# A nanobody against a MoaD/ThiS family protein

The nanobody covers a surface made of several strands, the polar loops beside them and a short helix near the C-terminus. The target is a MoaD/ThiS family protein from Gallionellaceae.

Target sequence: MNKFFRSLFGFSLESRHEIEIMYFGRVSDFLMMTSERVGISMEKYTLEQMLNRLRKRGDRWAYELDNSYVICLINGKNALLSDNLKAGDEVGIYSRESMFEM

Starting nanobody: QVQLQESGGGLVQAGGSLRLSCAASGQTSGILVVGWFRQAPGKEREFVALIEIDSGSPYYADSVQGRFTISRDNAETTVYLQMNSLKPEDTAVYYCAAVKNTGNSARDLKRYWGQGTQVTVSS

In silico complex, binder last:
Amino acid sequence: MNKFFRSLFGFSLESRHEIEIMYFGRVSDFLMMTSERVGISMEKYTLEQMLNRLRKRGDRWAYELDNSYVICLINGKNALLSDNLKAGDEVGIYSRESMFEM
Amino acid sequence: QVQLQESGGGLVQAGGSLRLSCAASGQTSGILVVGWFRQAPGKEREFVALIEIDSGSPYYADSVQGRFTISRDNAETTVYLQMNSLKPEDTAVYYCAAVKNTGNSARDLKRYWGQGTQVTVSS
Repeated sequence: MNKFFRSLFGFSLESRHEIEIMYFGRVSDFLMMTSERVGISMEKYTLEQMLNRLRKRGDRWAYELDNSYVICLINGKNALLSDNLKAGDEVGIYSRESMFEM
Repeated sequence: QVQLQESGGGLVQAGGSLRLSCAASGQTSGILVVGWFRQAPGKEREFVALIEIDSGSPYYADSVQGRFTISRDNAETTVYLQMNSLKPEDTAVYYCAAVKNTGNSARDLKRYWGQGTQVTVSS
């Protein structure tokens, strides 16, 4: 299996089990990232579980993604920590105050 | 378009209470959060409180925690700020603001601001 064949079939299948995470405002500035794609399990996977995984990357991630500082959107809508994520979902993460900034 | 109209401001003695209202009209579906900000003369506008419209979850600046309560009506068209134990340092123009999603992505947010209502707390 060469790189060309894997890119046609392997990555396409793997991307079906991914979500896109977008970071805005202070969160984007301090994490130095605007977006990323991450894999999710085929089982139920909640917004809270996703956030906890991100927080384990390091202290900066744990601080900036604290539940008391951020608002999360799933596909542009308000979301609860208990909401399930599925392949193809978009999660937007704002600091609360930066939602009101241009 | 969304229009926001604040009301309920006025003059009150220190220790008193006021209730501000923010009435949203126009195309109000898709409003995600409504917040209150305030600006005193010569100071930057500062965050006071917000409420997530779907959940009703409130969040407060440290300076008002325990004194102010943000809430919404059942129709979600009016948001209130109950201000108790008012202090002279709460004197400011209070602004209502809303964030609305106009699409299916976090990239599609629009912001709307009211014109403000004056709150004056006398010592």

The structures and the direction of every change in binding are computed predictions, unconfirmed by experiment. Numbering runs sequentially along each chain, not by an antibody scheme, and every mutation is in the nanobody.

At the start, CDR3 lies across the target's strand residues Met22, Phe24, Leu73 and Tyr94. The helix presents Met99 and Phe100 to a largely hydrophobic patch on the nanobody. All three CDRs reach the target loop running from Asn75 to Leu80, and CDR2 also meets the target's Ile71 and Arg96.

## The polar loop and the helix

With glutamate in place of Ser55 and isoleucine in place of Asn104, predicted binding is reduced. Glu55 rests against the target's Leu80, which serine only grazes, while Ile104 stays at the fringe of the target's Asn75 and Gly76. A hydrophobic side chain may be poorly repaid at this polar edge, but the contacts give no clear cause. The starting design stands.

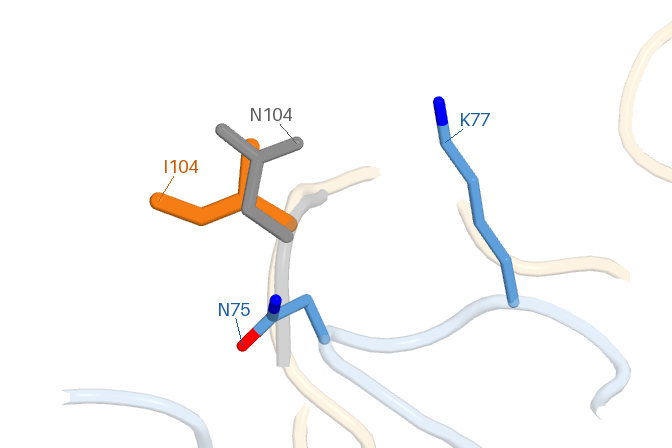
Isoleucine in place of Asn104 near the target's Asn75 and Lys77, with the old side chain gray, the new one orange and target residues blue. Throughout, dashed lines are the polar contacts of just the one model drawn; some don't hold up in repeat predictions, and the text doesn't count them.

A variant with aspartate in place of Tyr59 and serine in place of Val99 is predicted to bind more weakly and is dropped. Asp59 forms a salt bridge to the target's Arg96, where tyrosine makes a hydrogen bond. Ser99 bonds to the backbone of the target's Met99 but gives up valine's contact with Phe100. The new polar interactions may not make up for that lost packing.

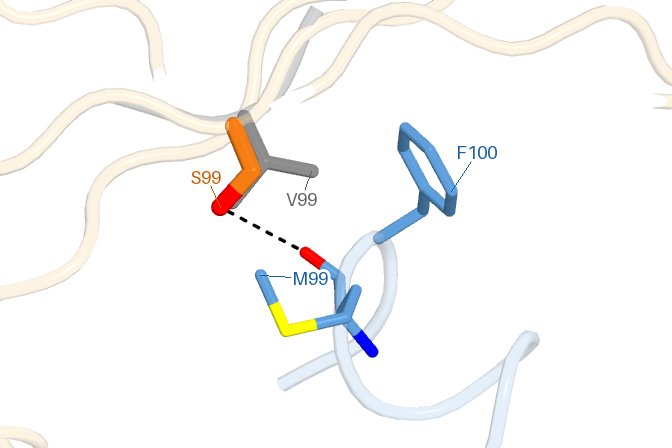
Serine in place of Val99, beside the target's Met99 and Phe100.

Glutamine in place of Glu52, together with aspartate in place of Ile53, improves predicted binding. Glu52 only brushes the target's Ile71 and Arg96, whereas Gln52 lies against Ile71 and hydrogen-bonds to Asn78. A neutral amide plausibly sits more easily than a carboxylate beside isoleucine. Position 53 stays marginal to the target's Asn78, though its contribution cannot be separated. Both mutations enter the best design so far.

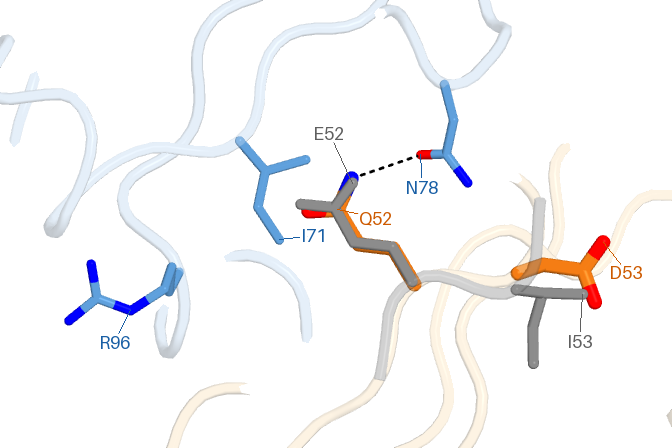
Glutamine in place of Glu52 and aspartate in place of Ile53, with the target's Ile71, Asn78 and Arg96.

## The strands and their rim

Arginine in place of Asn104 and glutamine in place of Leu109 have a strongly negative predicted effect, and neither is kept. The variant cannot be placed reliably on the target, so its contacts are unknown. Asn104 is peripheral beforehand, while Leu109 covers the target's Leu73 and Tyr94, a surface likely to suit a polar amide poorly.

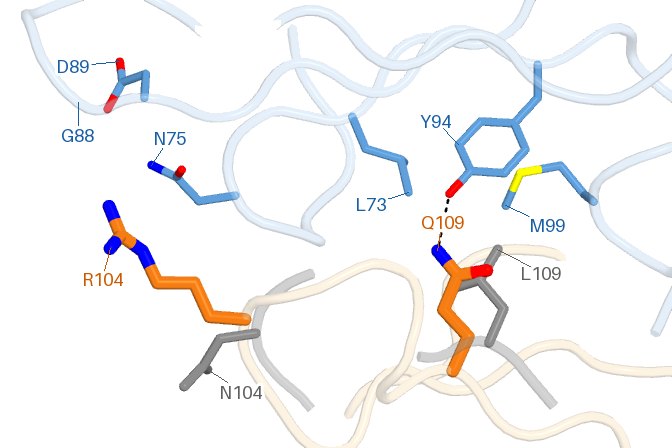
Arginine in place of Asn104 and glutamine in place of Leu109, with target residues including Leu73, Asn75 and Tyr94.

With asparagine in place of Gln52 and tyrosine in place of Leu109, the nanobody is predicted to bind much more weakly. Again there is no dependable model of the complex, and the variant is discarded. Asparagine may be too short to span the target's Ile71 and Asn78, and tyrosine may be too bulky for leucine's site.

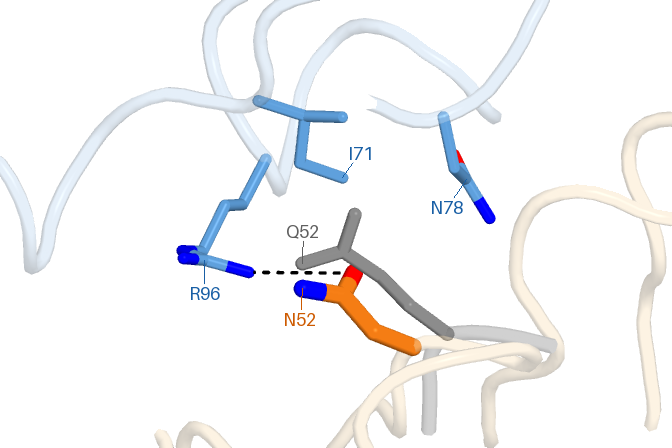
Asparagine in place of Gln52, near the target's Ile71, Asn78 and Arg96.

The variant with arginine in place of Tyr59 and leucine in place of Ala106 is predicted to bind more tightly. Arg59 keeps tyrosine's contact with the target's Arg96, adds Ser68 and hydrogen-bonds to the backbone of Asn67 and Val70, as suits a long side chain rich in donors. Ala106 touches the target's Phe24 and makes backbone bonds to Glu90 and Tyr94; leucine spreads over Met22, Phe24, Leu73 and Gly92, apparently filling out a hydrophobic patch. Some contacts go, including the bond from Ser105 to the target's Glu90, but the pair is carried forward.

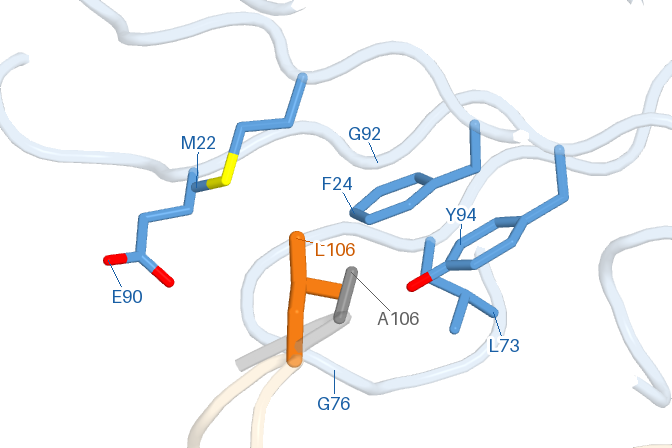
Leucine in place of Ala106, among target residues including Met22, Phe24, Leu73 and Gly92.

## CDR3 and the C-terminal helix

Threonine in place of Ala97 and glycine in place of Val99 sharply reduce predicted binding and are set aside. Both original residues touch the target's Phe100, and valine also meets Met99. The variant has no trustworthy bound arrangement, but adding a hydroxyl and removing a hydrophobic side chain could well spoil the seat for that aromatic ring.

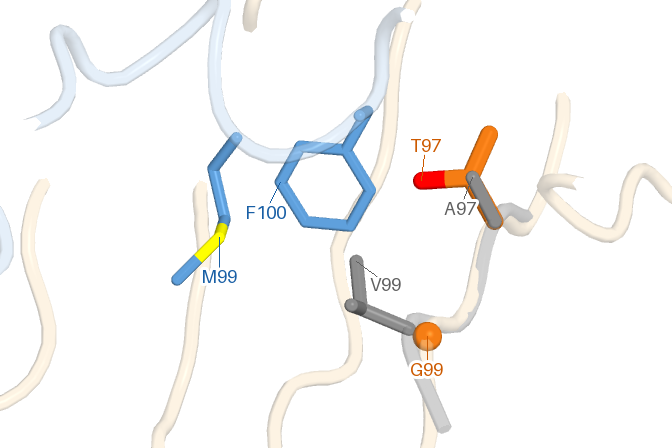
Threonine in place of Ala97 and glycine in place of Val99, laid onto the earlier design's pose beside the target's Met99 and Phe100.

For glycine in place of Asp108, the predicted effect is positive, and this becomes the best design so far. Neither residue holds a lasting contact with the target, so the benefit is probably indirect. Elsewhere, Leu32 and the backbone of Gly103 engage the target's Lys77, and Ser55 meets its Asn78. Extra backbone freedom or the removal of a charge may let CDR3 settle better.

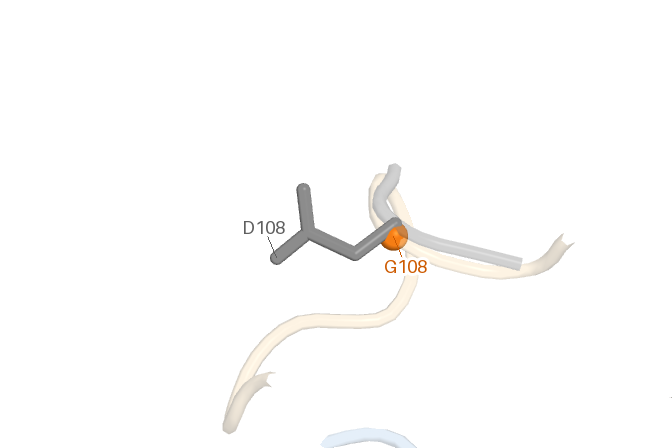
Glycine in place of Asp108, with no target residue close enough to be drawn.

Phenylalanine in place of Arg111 is predicted to weaken binding greatly, so arginine stays. Arg111 lies against the target's Phe100 and Glu101 and hydrogen-bonds to the backbone of Met99 and Glu101. The new ring touches the target's Met99, Phe100 and Met102 but cannot supply those bonds, and Leu50 also loses its hold on the target's Phe100. Even beside so hydrophobic a helix, satisfying the backbone seems to matter.

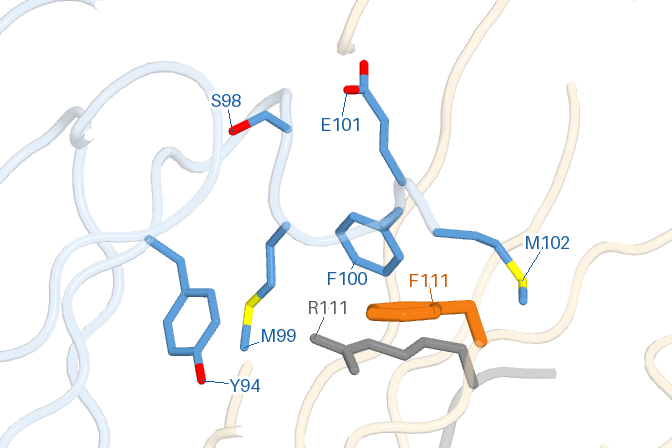
Phenylalanine in place of Arg111, with target residues including Met99, Phe100, Glu101 and Met102.

## The CDR2 and CDR3 sides of the interface

With tyrosine in place of Arg59, predicted binding is reduced. Tyrosine still contacts the target's Ser68, Ile71 and Arg96, but the bonds to the backbone of Asn67 and Val70 disappear, and Gln52 and Ser55 lose their packing against the target's Asn78. This reversion isolates position 59: arginine contributes in its own right, probably through those hydrogen bonds, and is retained.

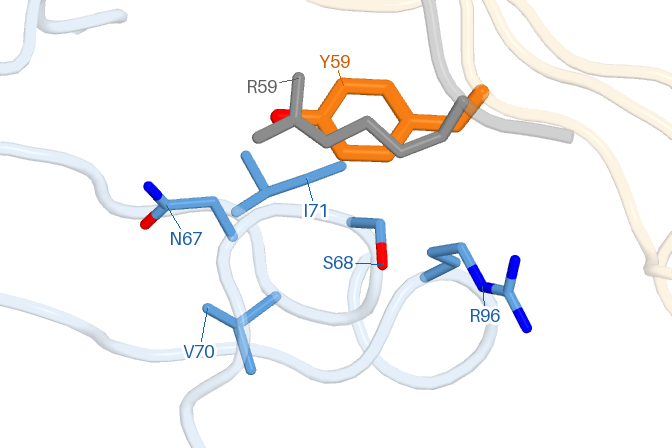
Tyrosine in place of Arg59, beside the target's Asn67, Ser68, Val70, Ile71 and Arg96.

A variant carrying glycine in place of Leu106 and tryptophan in place of Arg111 is predicted to bind far more weakly and goes no further. Its position on the target is uncertain. Glycine removes the side chain covering the strands, and tryptophan is unlikely to reproduce arginine's bonds at the helix, so two anchors may be failing together.

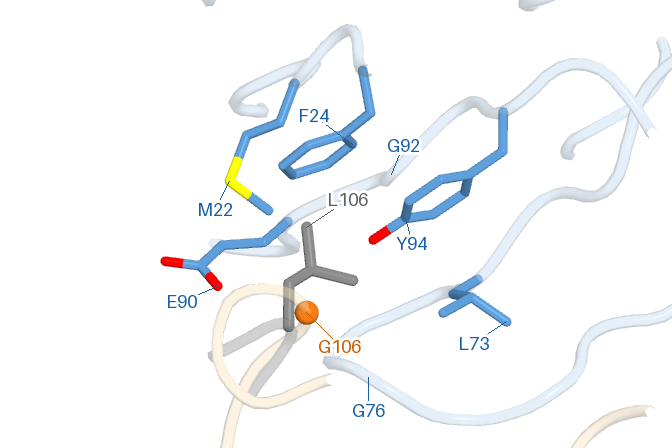
Glycine in place of Leu106, with target residues including Met22, Phe24, Leu73 and Gly92.

Combining tyrosine in place of Arg59 with serine in place of Gly108 has a large negative predicted effect. Tyrosine again lacks the bonds to the target's backbone, while serine, like glycine, makes no persistent contact. The loss exceeds that for tyrosine alone, suggesting that position 108 benefits from glycine's flexibility and not merely from being uncharged. Both mutations are left behind.

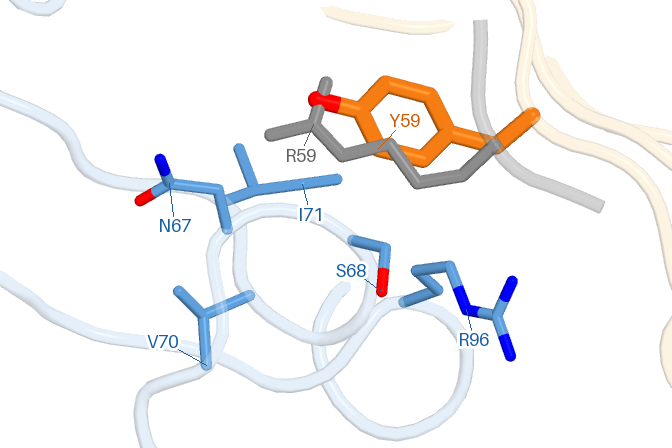
Tyrosine in place of Arg59 in this variant, with target residues including Asn67, Val70 and Arg96.

Arginine in place of Leu50 and arginine in place of Ser55 together lower predicted binding and are not adopted. Whereas Ser55 simply touches the target's Asn78, Arg55 bonds to its backbone, lies on Leu80 and forms a salt bridge with Asp83. Arg50, however, keeps only the target's Ile71, losing leucine's contacts with Arg96 and Phe100, and Arg59 loses its bond to the target's Val70. A charge in the hydrophobic centre may cost more than the rim gains.

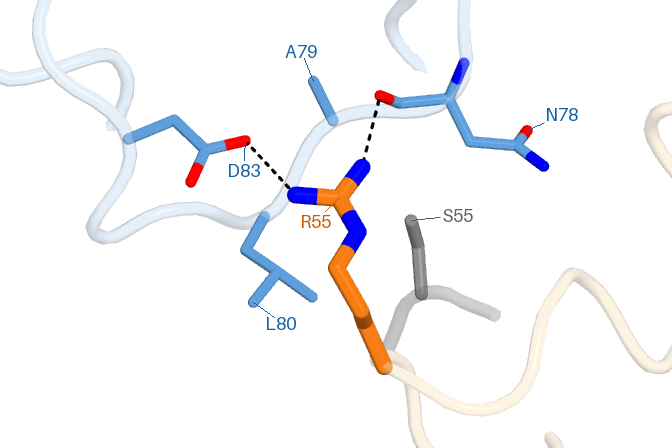
Arginine in place of Ser55, with the old binder laid onto the new pose near the target's Asn78, Ala79, Leu80 and Asp83.

## Around the target's Gly76 and Lys77

With tyrosine in place of Arg59 and glutamate in place of Gly103, predicted binding falls steeply, and the variant is rejected. Tyrosine keeps only the target's Ile71 and Arg96, and Glu103 loses glycine's backbone bond to the target's Lys77 without finding another partner. Val33 and Phe37 also part from the target's Met99 and Glu97, respectively. Since tyrosine alone costs less, glutamate probably adds to the damage, perhaps by disfavouring a backbone shape open to glycine.

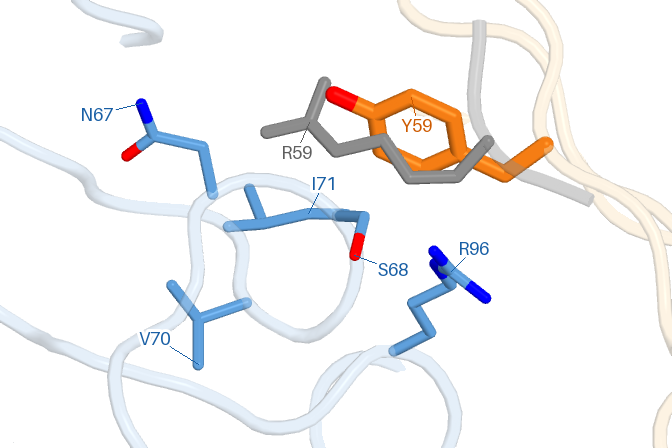
Tyrosine in place of Arg59, shown with the target's Asn67, Ser68, Val70, Ile71 and Arg96.

Arginine in place of Asn101 gives a nanobody predicted to bind more weakly. Asn101 holds the target loop by a side-chain hydrogen bond to the backbone of Gly76 and a bond from its own backbone to Lys77; arginine merely leans on Gly76. The nanobody's Gly103 and Ser105 also lose their backbone bonds to that loop. Asparagine seems to keep this stretch of CDR3 aligned, and it stays.

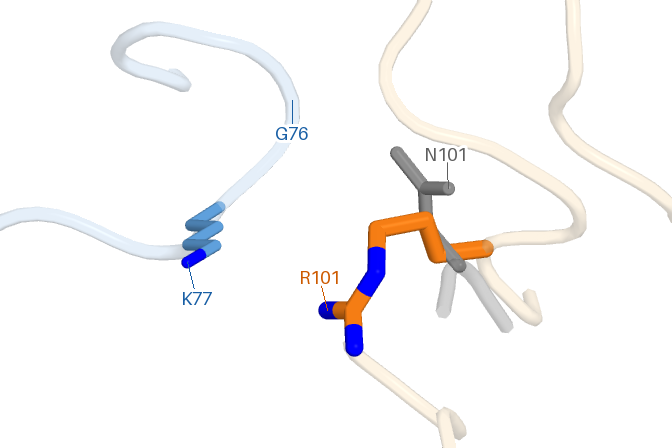
Arginine in place of Asn101, next to the target's Gly76 and Lys77.

For leucine in place of Asn101, the predicted effect is strongly negative, leaving the best design so far unchanged. Leucine is close to asparagine in size and touches the target's Gly76, but both hydrogen bonds are gone. Leu32 also loses its packing against the target's Lys77 and Asn78. Taken with the arginine variant, this suggests that the site calls for a short, well-placed polar group.

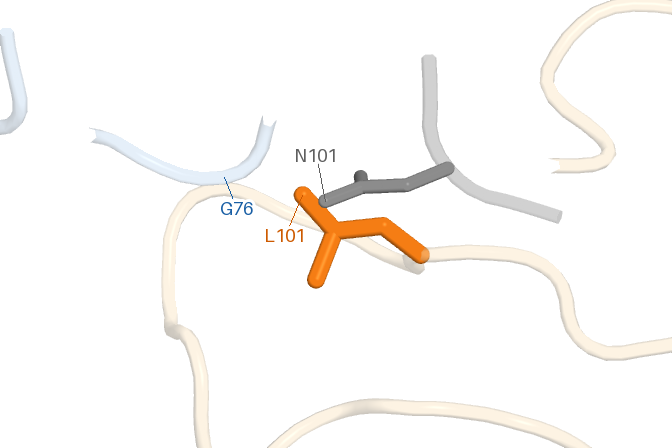
Leucine in place of Asn101, next to the target's Gly76.

Asparagine in place of Leu32 and glutamine in place of Asn104 greatly reduce predicted binding, and neither is retained. Asn32 keeps the backbone bond and packing with the target's Asn78, but loses leucine's contacts with Leu73 and Lys77. Position 104 remains peripheral, although its neighbours Gly103 and Ser105 lose their backbone bonds to the target. Lost hydrophobic cover is a likely cause, but a disturbance of CDR3 may share the blame.

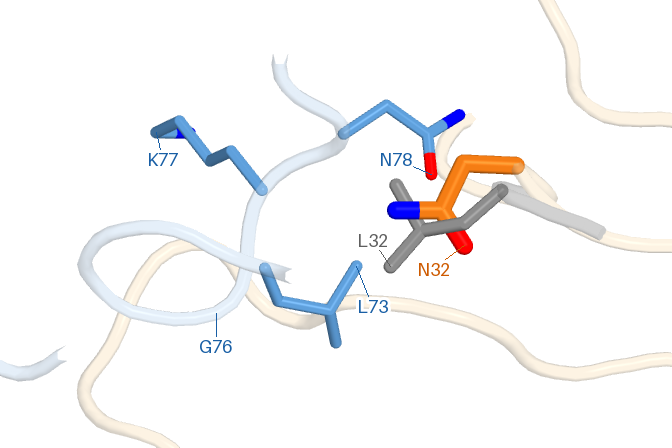
Asparagine in place of Leu32, with the target's Leu73, Gly76, Lys77 and Asn78.

## The interface as a whole

The best design overall has glutamine in place of Glu52, aspartate in place of Ile53, arginine in place of Tyr59, leucine in place of Ala106 and glycine in place of Asp108. It is predicted to bind far more tightly than the starting nanobody, and its interface is modelled with confidence.

Final nanobody: QVQLQESGGGLVQAGGSLRLSCAASGQTSGILVVGWFRQAPGKEREFVALIQDDSGSPRYADSVQGRFTISRDNAETTVYLQMNSLKPEDTAVYYCAAVKNTGNSLRGLKRYWGQGTQVTVSS

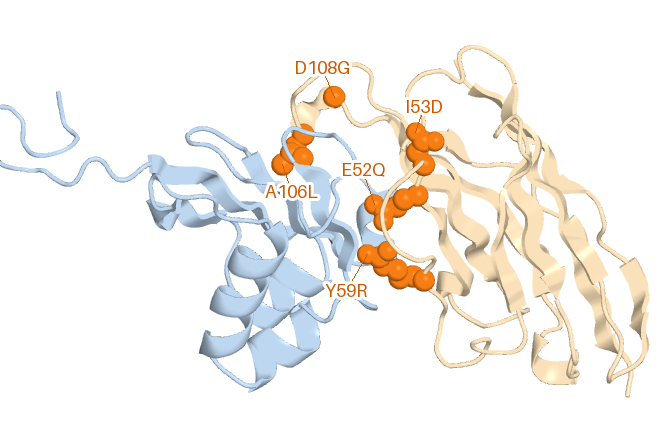
The whole final complex, with the target pale blue, the nanobody pale orange and the side chains that differ from the start as orange spheres.

The predictions favor hydrophobic cover for two parts of this target. On the strands, the nanobody's Leu32, Leu106 and Leu109 surround the target's Leu73. At the helix, its Val33, Phe37, Leu50, Ala97, Val99 and Trp113 enclose the target's Phe100. Variants that shrink these side chains or make them polar fare worse wherever tried, though each carries two mutations.

Around those patches, the predictions favor hydrogen bonds to the target's backbone, from arginine at nanobody positions 59 and 111 and asparagine at 101. Aromatic replacements for those arginines, and long or hydrophobic replacements for that asparagine, are best avoided. Glutamine at 52, introduced together with aspartate at 53, appears to suit the target's Ile71 and Asn78, whereas new salt bridges do not rescue variants that lose central packing. Within CDR3, glycine is favored at 108 and probably at 103, seemingly because it lets the nanobody's backbone settle against the target's polar loop.